Tuning a nanobody against a DUF4426 domain-containing protein

The starting design is a nanobody that rests its CDR2 and CDR3 loops against the strands of a DUF4426 domain-containing protein from Cellvibrionales. All structures and binding effects here are computed estimates that experiments would have to confirm.

Target: MINLKKIILFYFLAFFSLPSLAEKKPYIDFGEYRVFFSAFNSSFILPKIAGIYGIARGKDKGLVTVGVTLNGKIGGEEVDINGNISNMLAQKQKLNFVEIKDQDAIYYIAPFEYYNEDILKFTINVKPNKGGENFPISFQKKFYYEK

Starting nanobody: QVQLVESGGGLVQAGDSLRLSCAASGRTLSNYLFAWFRQAPGKEREFVAAIMWSFGMTYYADSVRGRFTISKDNAKNTVNLRMNSLKSEDTAIYYCAALELPKKIKLRSLEQYSYWGQGTQVTVSS

Co-folded model of the target and the binder:
């Protein structure tokens, strides 16, 4: 039990440890599954690369990450995942997730765009590939331009 | 199309530091994951570190975590590997590699990387 939790925590800490040492990664349990999620701004998107990925001038870029673990199993779970973000005007932006497999770790990332001081609602649906129940994730976060 | 050229290899003593650089050229680097692999004599090529250009996310093999740092330089279009506390087992040819981001990435799998540099020799003497 302790060694298994250390192994899972080690993979997720290695995955999430660099961007924020003080932040707690939120998660939600769905039975024996645990869904981790985090959304953050990206400081390496510069104005001179506006137009790449269709980014308009005056927007910054962020990244949302999602990981799923199953209690008693080492590593991450493969899932079907989809989602969107909406602003306070209910304007939607689709999240295009990429699956990343690093040894036993499996997680999903999707870029998004935002204006300074946007409050974005994330609506994400996660379904394990084995079938079964959909795990709905919803959260809000306010984003600021990087200096 | 991405072209990769490594530099900075050499002969150093155990405990020394060394900085490798990979000059990348292409139309859009932001769509790429860059990695360093290494191959010691008589061994298979193995993953060392990776960085996603657009997102800055980094990944390390357990054998180098805490000693090596991968980074990028947007102005120079380079991917760099700072290697501290070098050991004799770090002796290898170091290769820069690039992967255009697909929907699914097996980060440490050689076969996913489409572009490779020529390699640069790092030799660590005792």
């Amino acid at each position: 039990m302790i060694n298994l939790k250390k192994i899972i925590l080690f993979y997720f800490l290695a995955f999430f440890s660099l961007p924020s040492l003080a932040e707690k990664k939120p998660y939600i349990d769905f039975g024996e599954y645990r869904v981790f999620f985090s959304a953050f701004n990206s400081s390496f998107i510069l104005p001179k690369i506006a137009g790449i990925y269709g980014i308009a001038r005056g927007k910054d870029k962020g990244l949302v990450t999602v990981g799923v673990t199953l209690n008693g199993k080492i590593g991450g779970e493969e899932v079907d995942i989809n989602g969107n973000i909406s602003n306070m005007l209910a304007q939607k932006q689709k999240l295009n997730f990429v699956e990343i497999k690093d040894q036993d770790a499996i997680y999903y990332i999707a870029p998004f765009e935002y204006y300074n001081e946007d409050i974005l609602k994330f609506t994400i649906n996660v379904k394990p590939n084995k079938g079964g129940e959909n795990f709905p994730i919803s959260f809000q976060k306010k984003f600021y331009y990087e200096k | 199309q991405v072209q990769l050229v490594e530099s900075g290899g050499g002969l150093v003593q155990a405990g020394d530091s060394l900085r490798l650089s990979c000059a990348a050229s292409g139309r859009t680097l932001s769509n790429y994951l860059f990695a360093w692999f290494r191959q010691a004599p008589g061994k298979e090529r193995e993953f060392v570190a990776a960085i996603m250009w657009s997102f800055g996310m980094t990944y390390y093999a357990d054998s180098v975590r805490g000693r090596f740092t991968i980074s990028k330089d947007n102005a120079k279009n380079t991917v760099n590997l700072r290697m501290n506390s070098l050991k004799s087992e770090d002796t290898a040819i170091y290769y820069c590699a690039a992967l255009e981001l697909p929907k699914k990435i097996k980060l440490r799998s050689l076969e996913q990387y489409s572009y490779w540099g020529q390699g640069t020799q790092v030799t660590v003497s005792s």

Residues are numbered sequentially along each chain, not by an antibody scheme. In CDR2, Met52, Phe55 and Met57 cover a hydrophobic patch that includes target Leu63, Ile100, Ile109 and Pro111. CDR3 pairs backbone to backbone with target Glu99 and Lys101, and its Arg108 forms a salt bridge with target Asp102. Each candidate makes substitutions in the best design so far.

What does I105V do in CDR3, where the isoleucine touches target Val98 and forms backbone hydrogen bonds with target Glu99 and Lys101?

Prediction: It is expected to enhance affinity, and it is carried forward. Valine keeps the backbone bonds and rests against target Ile100 instead. It may fit more neatly while sharing isoleucine's preference for an extended backbone.

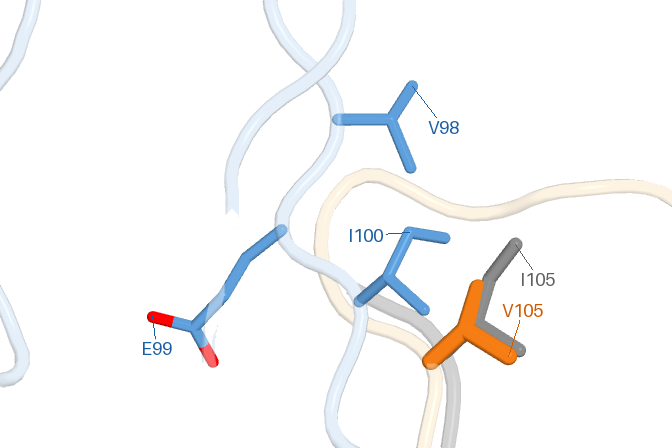
I105V, with the old side chain in gray, the new one in orange, and target Val98, Glu99 and Ile100 in blue. In every panel, a dashed line is a polar contact in that particular model; the text counts only contacts that most of the models share.

What about P102S, at a CDR3 proline that only grazes target Val98?

Prediction: Expected affinity is essentially unchanged, so proline stays. Serine is just as peripheral. Elsewhere, binder Ser54 gains a backbone hydrogen bond to target Ser42 while binder Met52 leaves target Ile100, changes that may cancel.

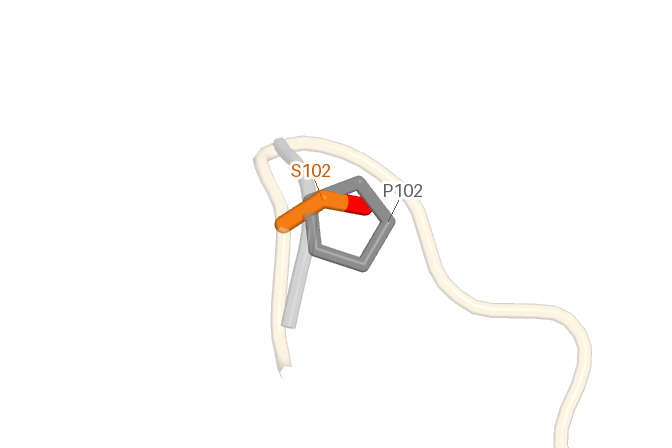
P102S, with no target residue near enough to draw.

How do F55W, P102L and L107D fare together? Binder Phe55 lies against target Leu63 and Pro111, and binder Pro102 brushes target Val98. Binder Leu107 touches target Asp102 and bonds to the backbone of target Lys101.

Prediction: A large loss of affinity is expected, and no reliable bound arrangement emerges. The new aspartate might repel target Asp102, but the three effects cannot be separated.

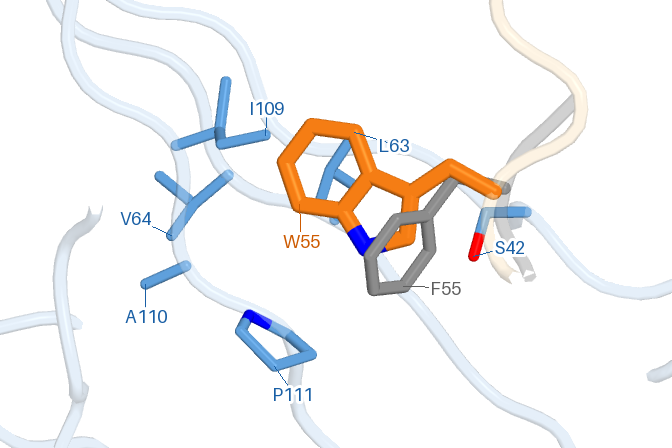
F55W overlaid on the earlier pose, near target Ser42, Leu63, Ile109 and Pro111.

What happens with Y59R, K104R and L107G? Binder Tyr59 leans on and hydrogen-bonds to target Tyr107, binder Lys104 lies against target Glu99, and binder Leu107 meets target Lys101 and Asp102.

Prediction: The trio is expected to reduce affinity sharply, leaving the nanobody's placement uncertain. Losing an aromatic ring, enlarging a charged group or loosening the backbone with glycine could each contribute.

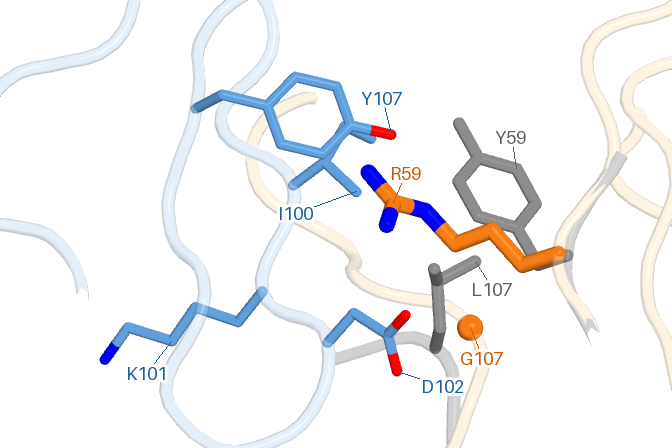
Y59R and L107G overlaid on the earlier pose, with target Ile100, Lys101, Asp102 and Tyr107.

What if F55V replaces the CDR2 ring that covers target Leu63 and Pro111?

Prediction: Affinity is expected to fall. Valine reaches target Leu63 but not Pro111, and binder Met52 loses target Ile100. The smaller side chain probably leaves part of the patch unfilled.

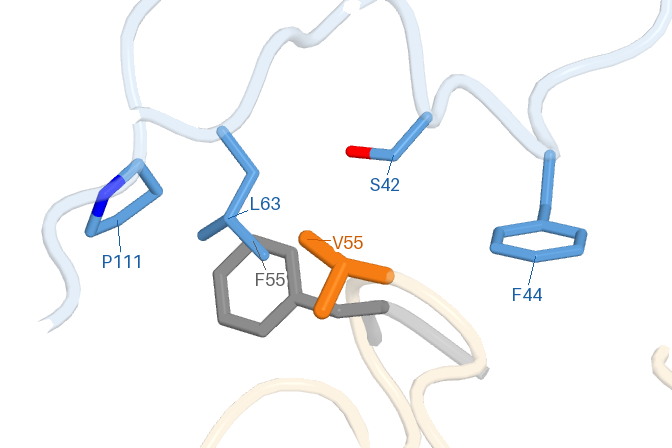
F55V beside target Ser42, Phe44, Leu63 and Pro111.

How does K103L play out, at a CDR3 lysine whose backbone pairs with target Glu99?

Prediction: Much weaker binding is expected, with no dependable pose. The backbone contact does not explain this, since leucine could make the same bond.

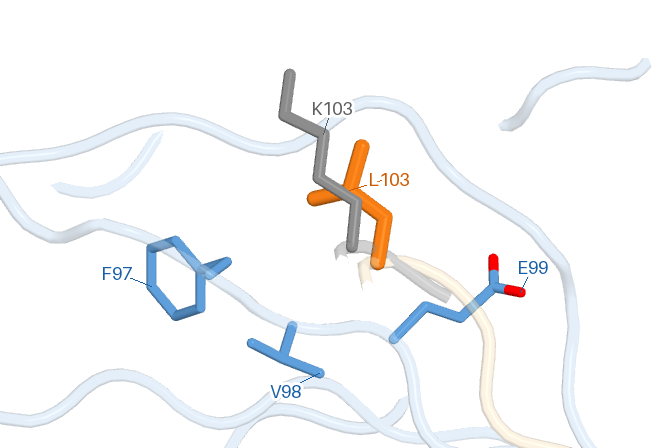
K103L overlaid on the earlier pose, with target Phe97, Val98 and Glu99.

What does F55D do in place of the phenylalanine on target Leu63 and Pro111?

Prediction: It is expected to reduce affinity greatly, and the complex cannot be modelled with confidence. Burying a charge against these nonpolar residues would likely be costly.

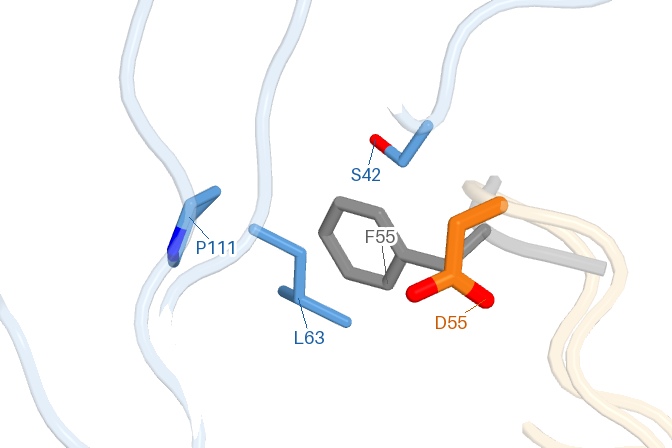
F55D overlaid on the earlier pose, with target Ser42, Leu63 and Pro111.

What about K104R alone, at the CDR3 lysine resting on target Glu99?

Prediction: Expected affinity drops steeply, with no convincing placement. Positive charge alone seems insufficient here, perhaps because arginine's broad tip fits poorly. This substitution could account for the earlier result with Y59R and L107G, though it does not clear them.

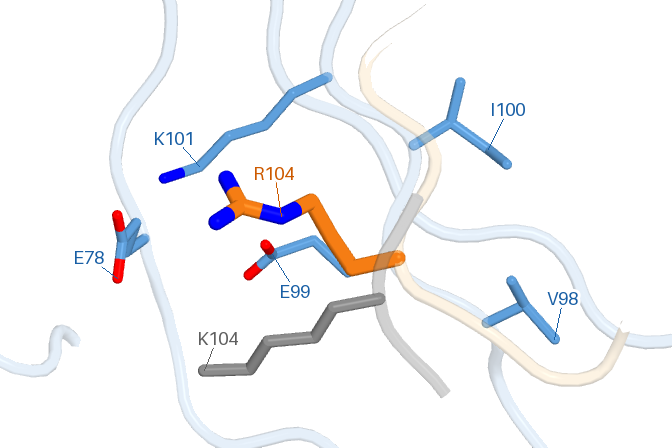
K104R overlaid on the earlier pose, near target Glu78, Glu99 and Lys101.

What comes of combining F55W, Y59S and P102Y? The phenylalanine covers target Leu63 and Pro111, the original tyrosine bonds to target Tyr107, and the proline skims target Val98.

Prediction: Together they are expected to reduce affinity severely, and the bound geometry is unclear. Serine may be too short to replace tyrosine's contacts, although no substitution is isolated.

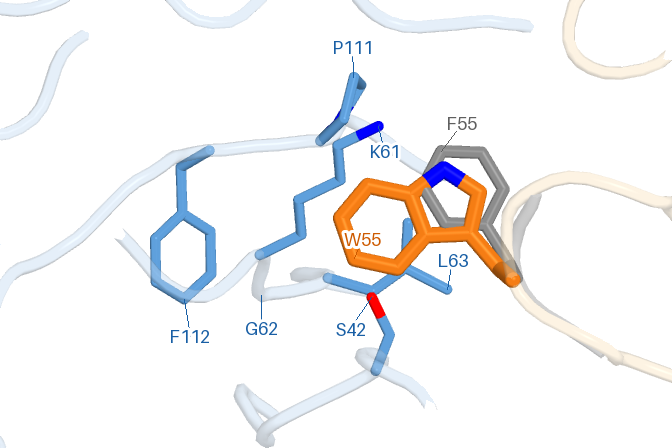
F55W overlaid on the earlier pose, near target Lys61, Gly62, Leu63 and Pro111.

How does V105R fare, where the valine touches target Ile100 amid the backbone pairing with target Glu99 and Lys101?

Prediction: A major reduction in affinity is expected, and no trustworthy pose appears. A long, charged side chain may crowd the paired strands.

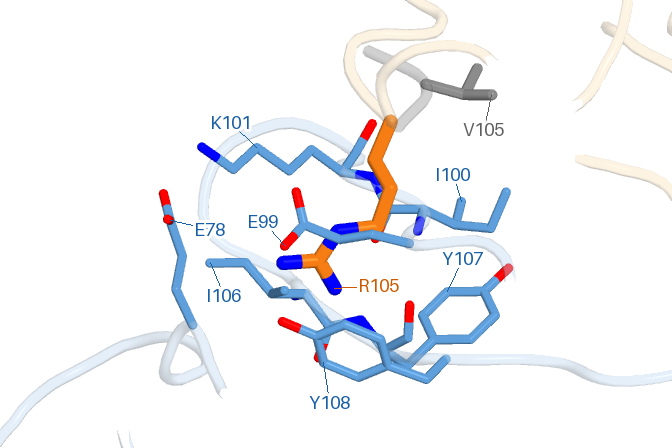
V105R overlaid on the earlier pose, near target Glu99, Ile100 and Lys101.

What does W53K change, at a CDR2 tryptophan in only faint contact with target Phe44?

Prediction: It is expected to reduce affinity greatly. The nanobody sits differently, and the lysine finds no lasting partner on the target. The tryptophan may support the binder's own loops, since its target contact seems too slight to explain the loss.

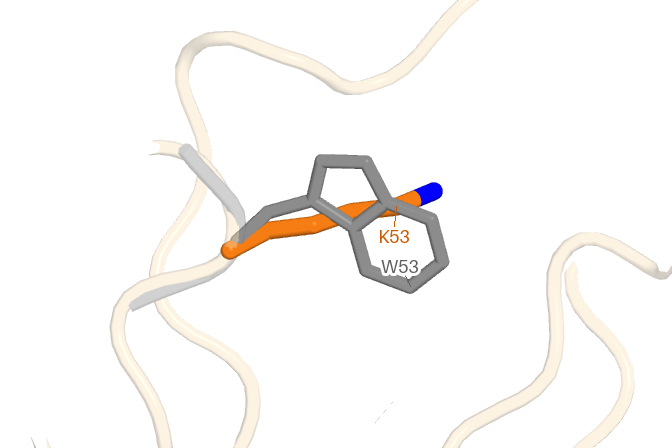
W53K, with the old binder overlaid on the new pose and no target residue near enough to draw.

What if K104N puts a short, neutral side chain where lysine meets target Glu99?

Prediction: Lower affinity is expected. The binder adopts another pose, with the asparagine hydrogen-bonded to the backbone of target Val79. Taken with K104R, this suggests that both lysine's shape and its charge suit the original arrangement.

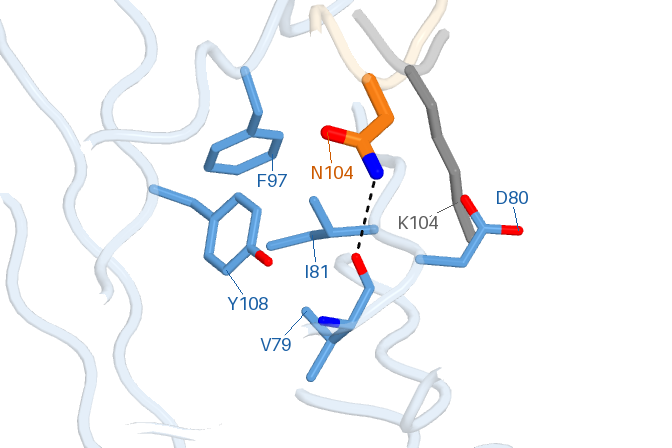
K104N, with the old binder overlaid on the new pose, near target Val79, Asp80 and Phe97.

What follows from Y59P, at the CDR2 tyrosine that touches and hydrogen-bonds to target Tyr107?

Prediction: Affinity is expected to plunge, with no well-defined complex. Proline lacks the aromatic ring and hydroxyl, and may also distort the local backbone.

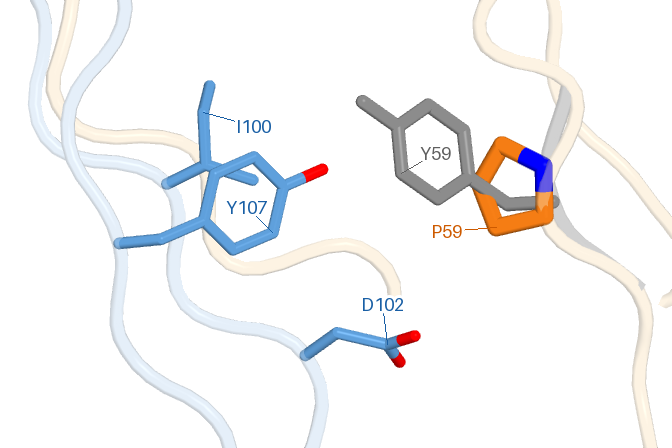
Y59P overlaid on the earlier pose, with target Ile100, Asp102 and Tyr107.

How about K106N, at a CDR3 lysine lying against target Lys101?

Prediction: This substitution is expected to enhance affinity, and it joins I105V in the best design so far. Asparagine keeps the same neighbor, so the gain may come from removing repulsion between two positive charges.

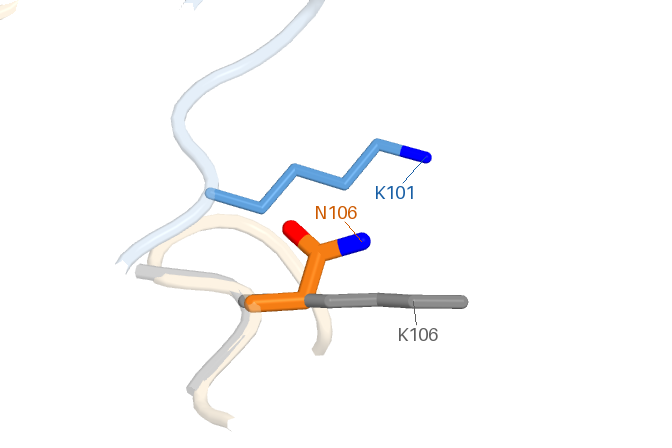
K106N beside target Lys101.

What does V105H do to the valine that rests on target Ile100 and pairs with target Glu99 and Lys101?

Prediction: Far weaker binding is expected, and the nanobody cannot be placed reliably. Like the arginine result, this points to a site that prefers a compact, branched, nonpolar residue.

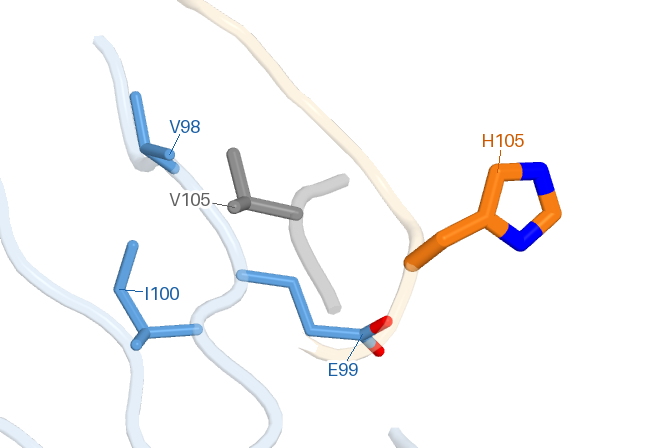
V105H overlaid on the earlier pose, with target Val98, Glu99 and Ile100.

What happens with F55W, P102Y and L107V? The phenylalanine sits on target Leu63 and Pro111, and the proline grazes target Val98. The leucine now touches target Ile100 and Asp102 while pairing with target Lys101.

Prediction: The combination is expected to enhance affinity, and all three are carried forward. In a shifted pose, tryptophan keeps the old contacts and adds target Ser42, Lys61 and Gly62. Binder Tyr102 stays peripheral, and binder Val107 keeps leucine's contacts except target Ile100. Binder Tyr59 trades target Ile100 for Asp102.

The broader ring is a plausible contributor, but cannot take sole credit. F55W appears in two earlier candidates with much lower predicted affinity, once alongside P102Y, so the accompanying residues seem decisive.

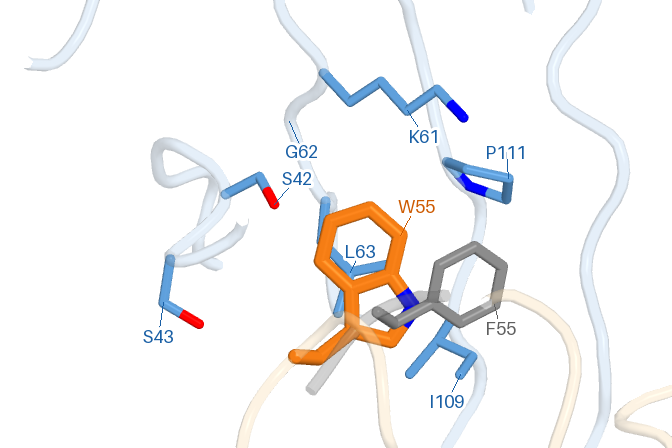
F55W among target Ser42, Lys61, Gly62, Leu63 and Pro111.

What about L101D, at a CDR3 leucine that lightly brushes target Val98 and Ile100?

Prediction: A large drop in affinity is expected. The pose shifts and aspartate holds no steady contact. Binder Tyr102 settles onto target Val98, but binder Trp55, Met57 and Val107 lose target Gly62, Tyr107 and Asp102, respectively. The leucine may help hold the binding loops in shape.

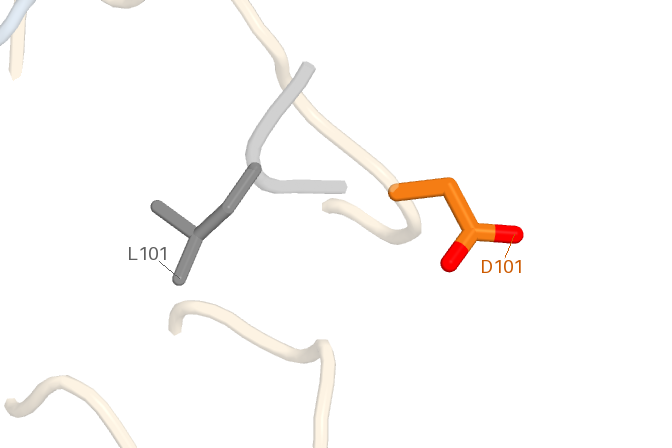
L101D, with the old binder overlaid on the new pose and no target residue near enough to draw.

How do S54Y, W55L and Y59F work together in CDR2? The serine skims target Ser42 and Phe44, the tryptophan spans the patch around target Leu63, and binder Tyr59 touches target Asp102 and bonds to target Tyr107.

Prediction: They are expected to reduce affinity. The pose shifts, with binder Tyr54 meeting target Ser42, Lys61 and Leu63, and binder Leu55 meeting target Phe40 and Leu63. Binder Phe59 touches target Ile100 and Asp102 but lacks the hydrogen-bonding hydroxyl. The new contacts may not repay the loss of that bond and of the cover over target Pro111.

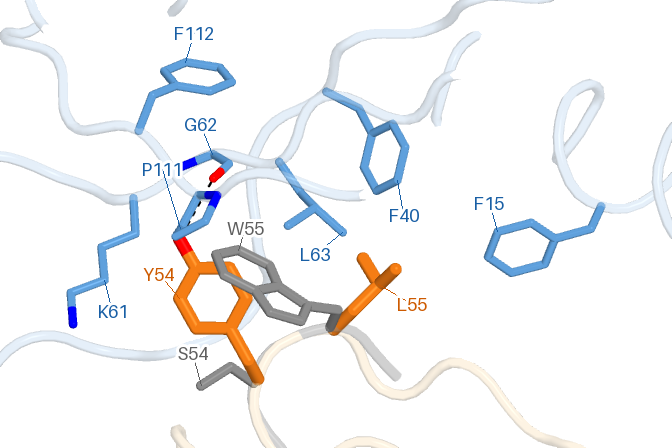
W55L and S54Y, with the old binder overlaid on the new pose, near target Phe40, Lys61, Leu63 and Pro111.

The best design overall carries F55W, P102Y, I105V, K106N and L107V. Its predicted affinity is far better than the starting design's, and its interface is modelled with confidence.

Final nanobody: QVQLVESGGGLVQAGDSLRLSCAASGRTLSNYLFAWFRQAPGKEREFVAAIMWSWGMTYYADSVRGRFTISKDNAKNTVNLRMNSLKSEDTAIYYCAALELYKKVNVRSLEQYSYWGQGTQVTVSS

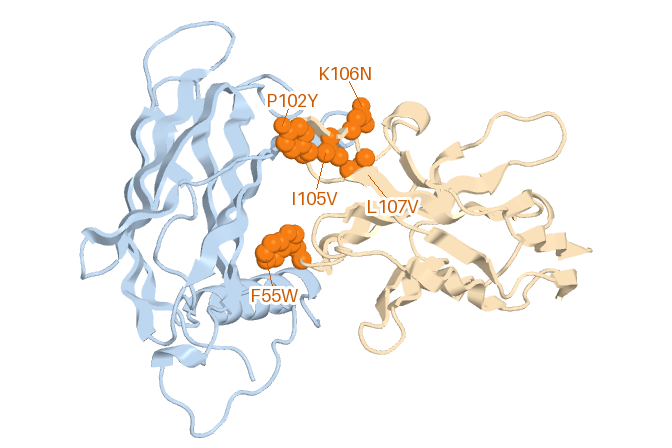
The final complex, with the target in pale blue, the binder in pale orange and the substituted side chains as orange spheres.

Against this target, the predictions favor a CDR3 whose backbone at positions 103, 105 and 107 pairs with target Glu99 and Lys101. Along that loop they favor lysines at 103 and 104, valine at 105, a neutral asparagine at 106 and a nonpolar residue such as valine at 107. Binder Arg108, never varied, adds a salt bridge to target Asp102.

In CDR2, they favor a large aromatic residue at 55 over target Leu63 and Pro111, and tyrosine at 59 to bond with target Tyr107, alongside the unchanged methionines at 52 and 57. They disfavor a small or acidic residue at 55, a bulky polar one at 105 and proline at 59. They also argue against putting charges in place of binder Trp53 and Leu101, even though those residues hardly touch the target.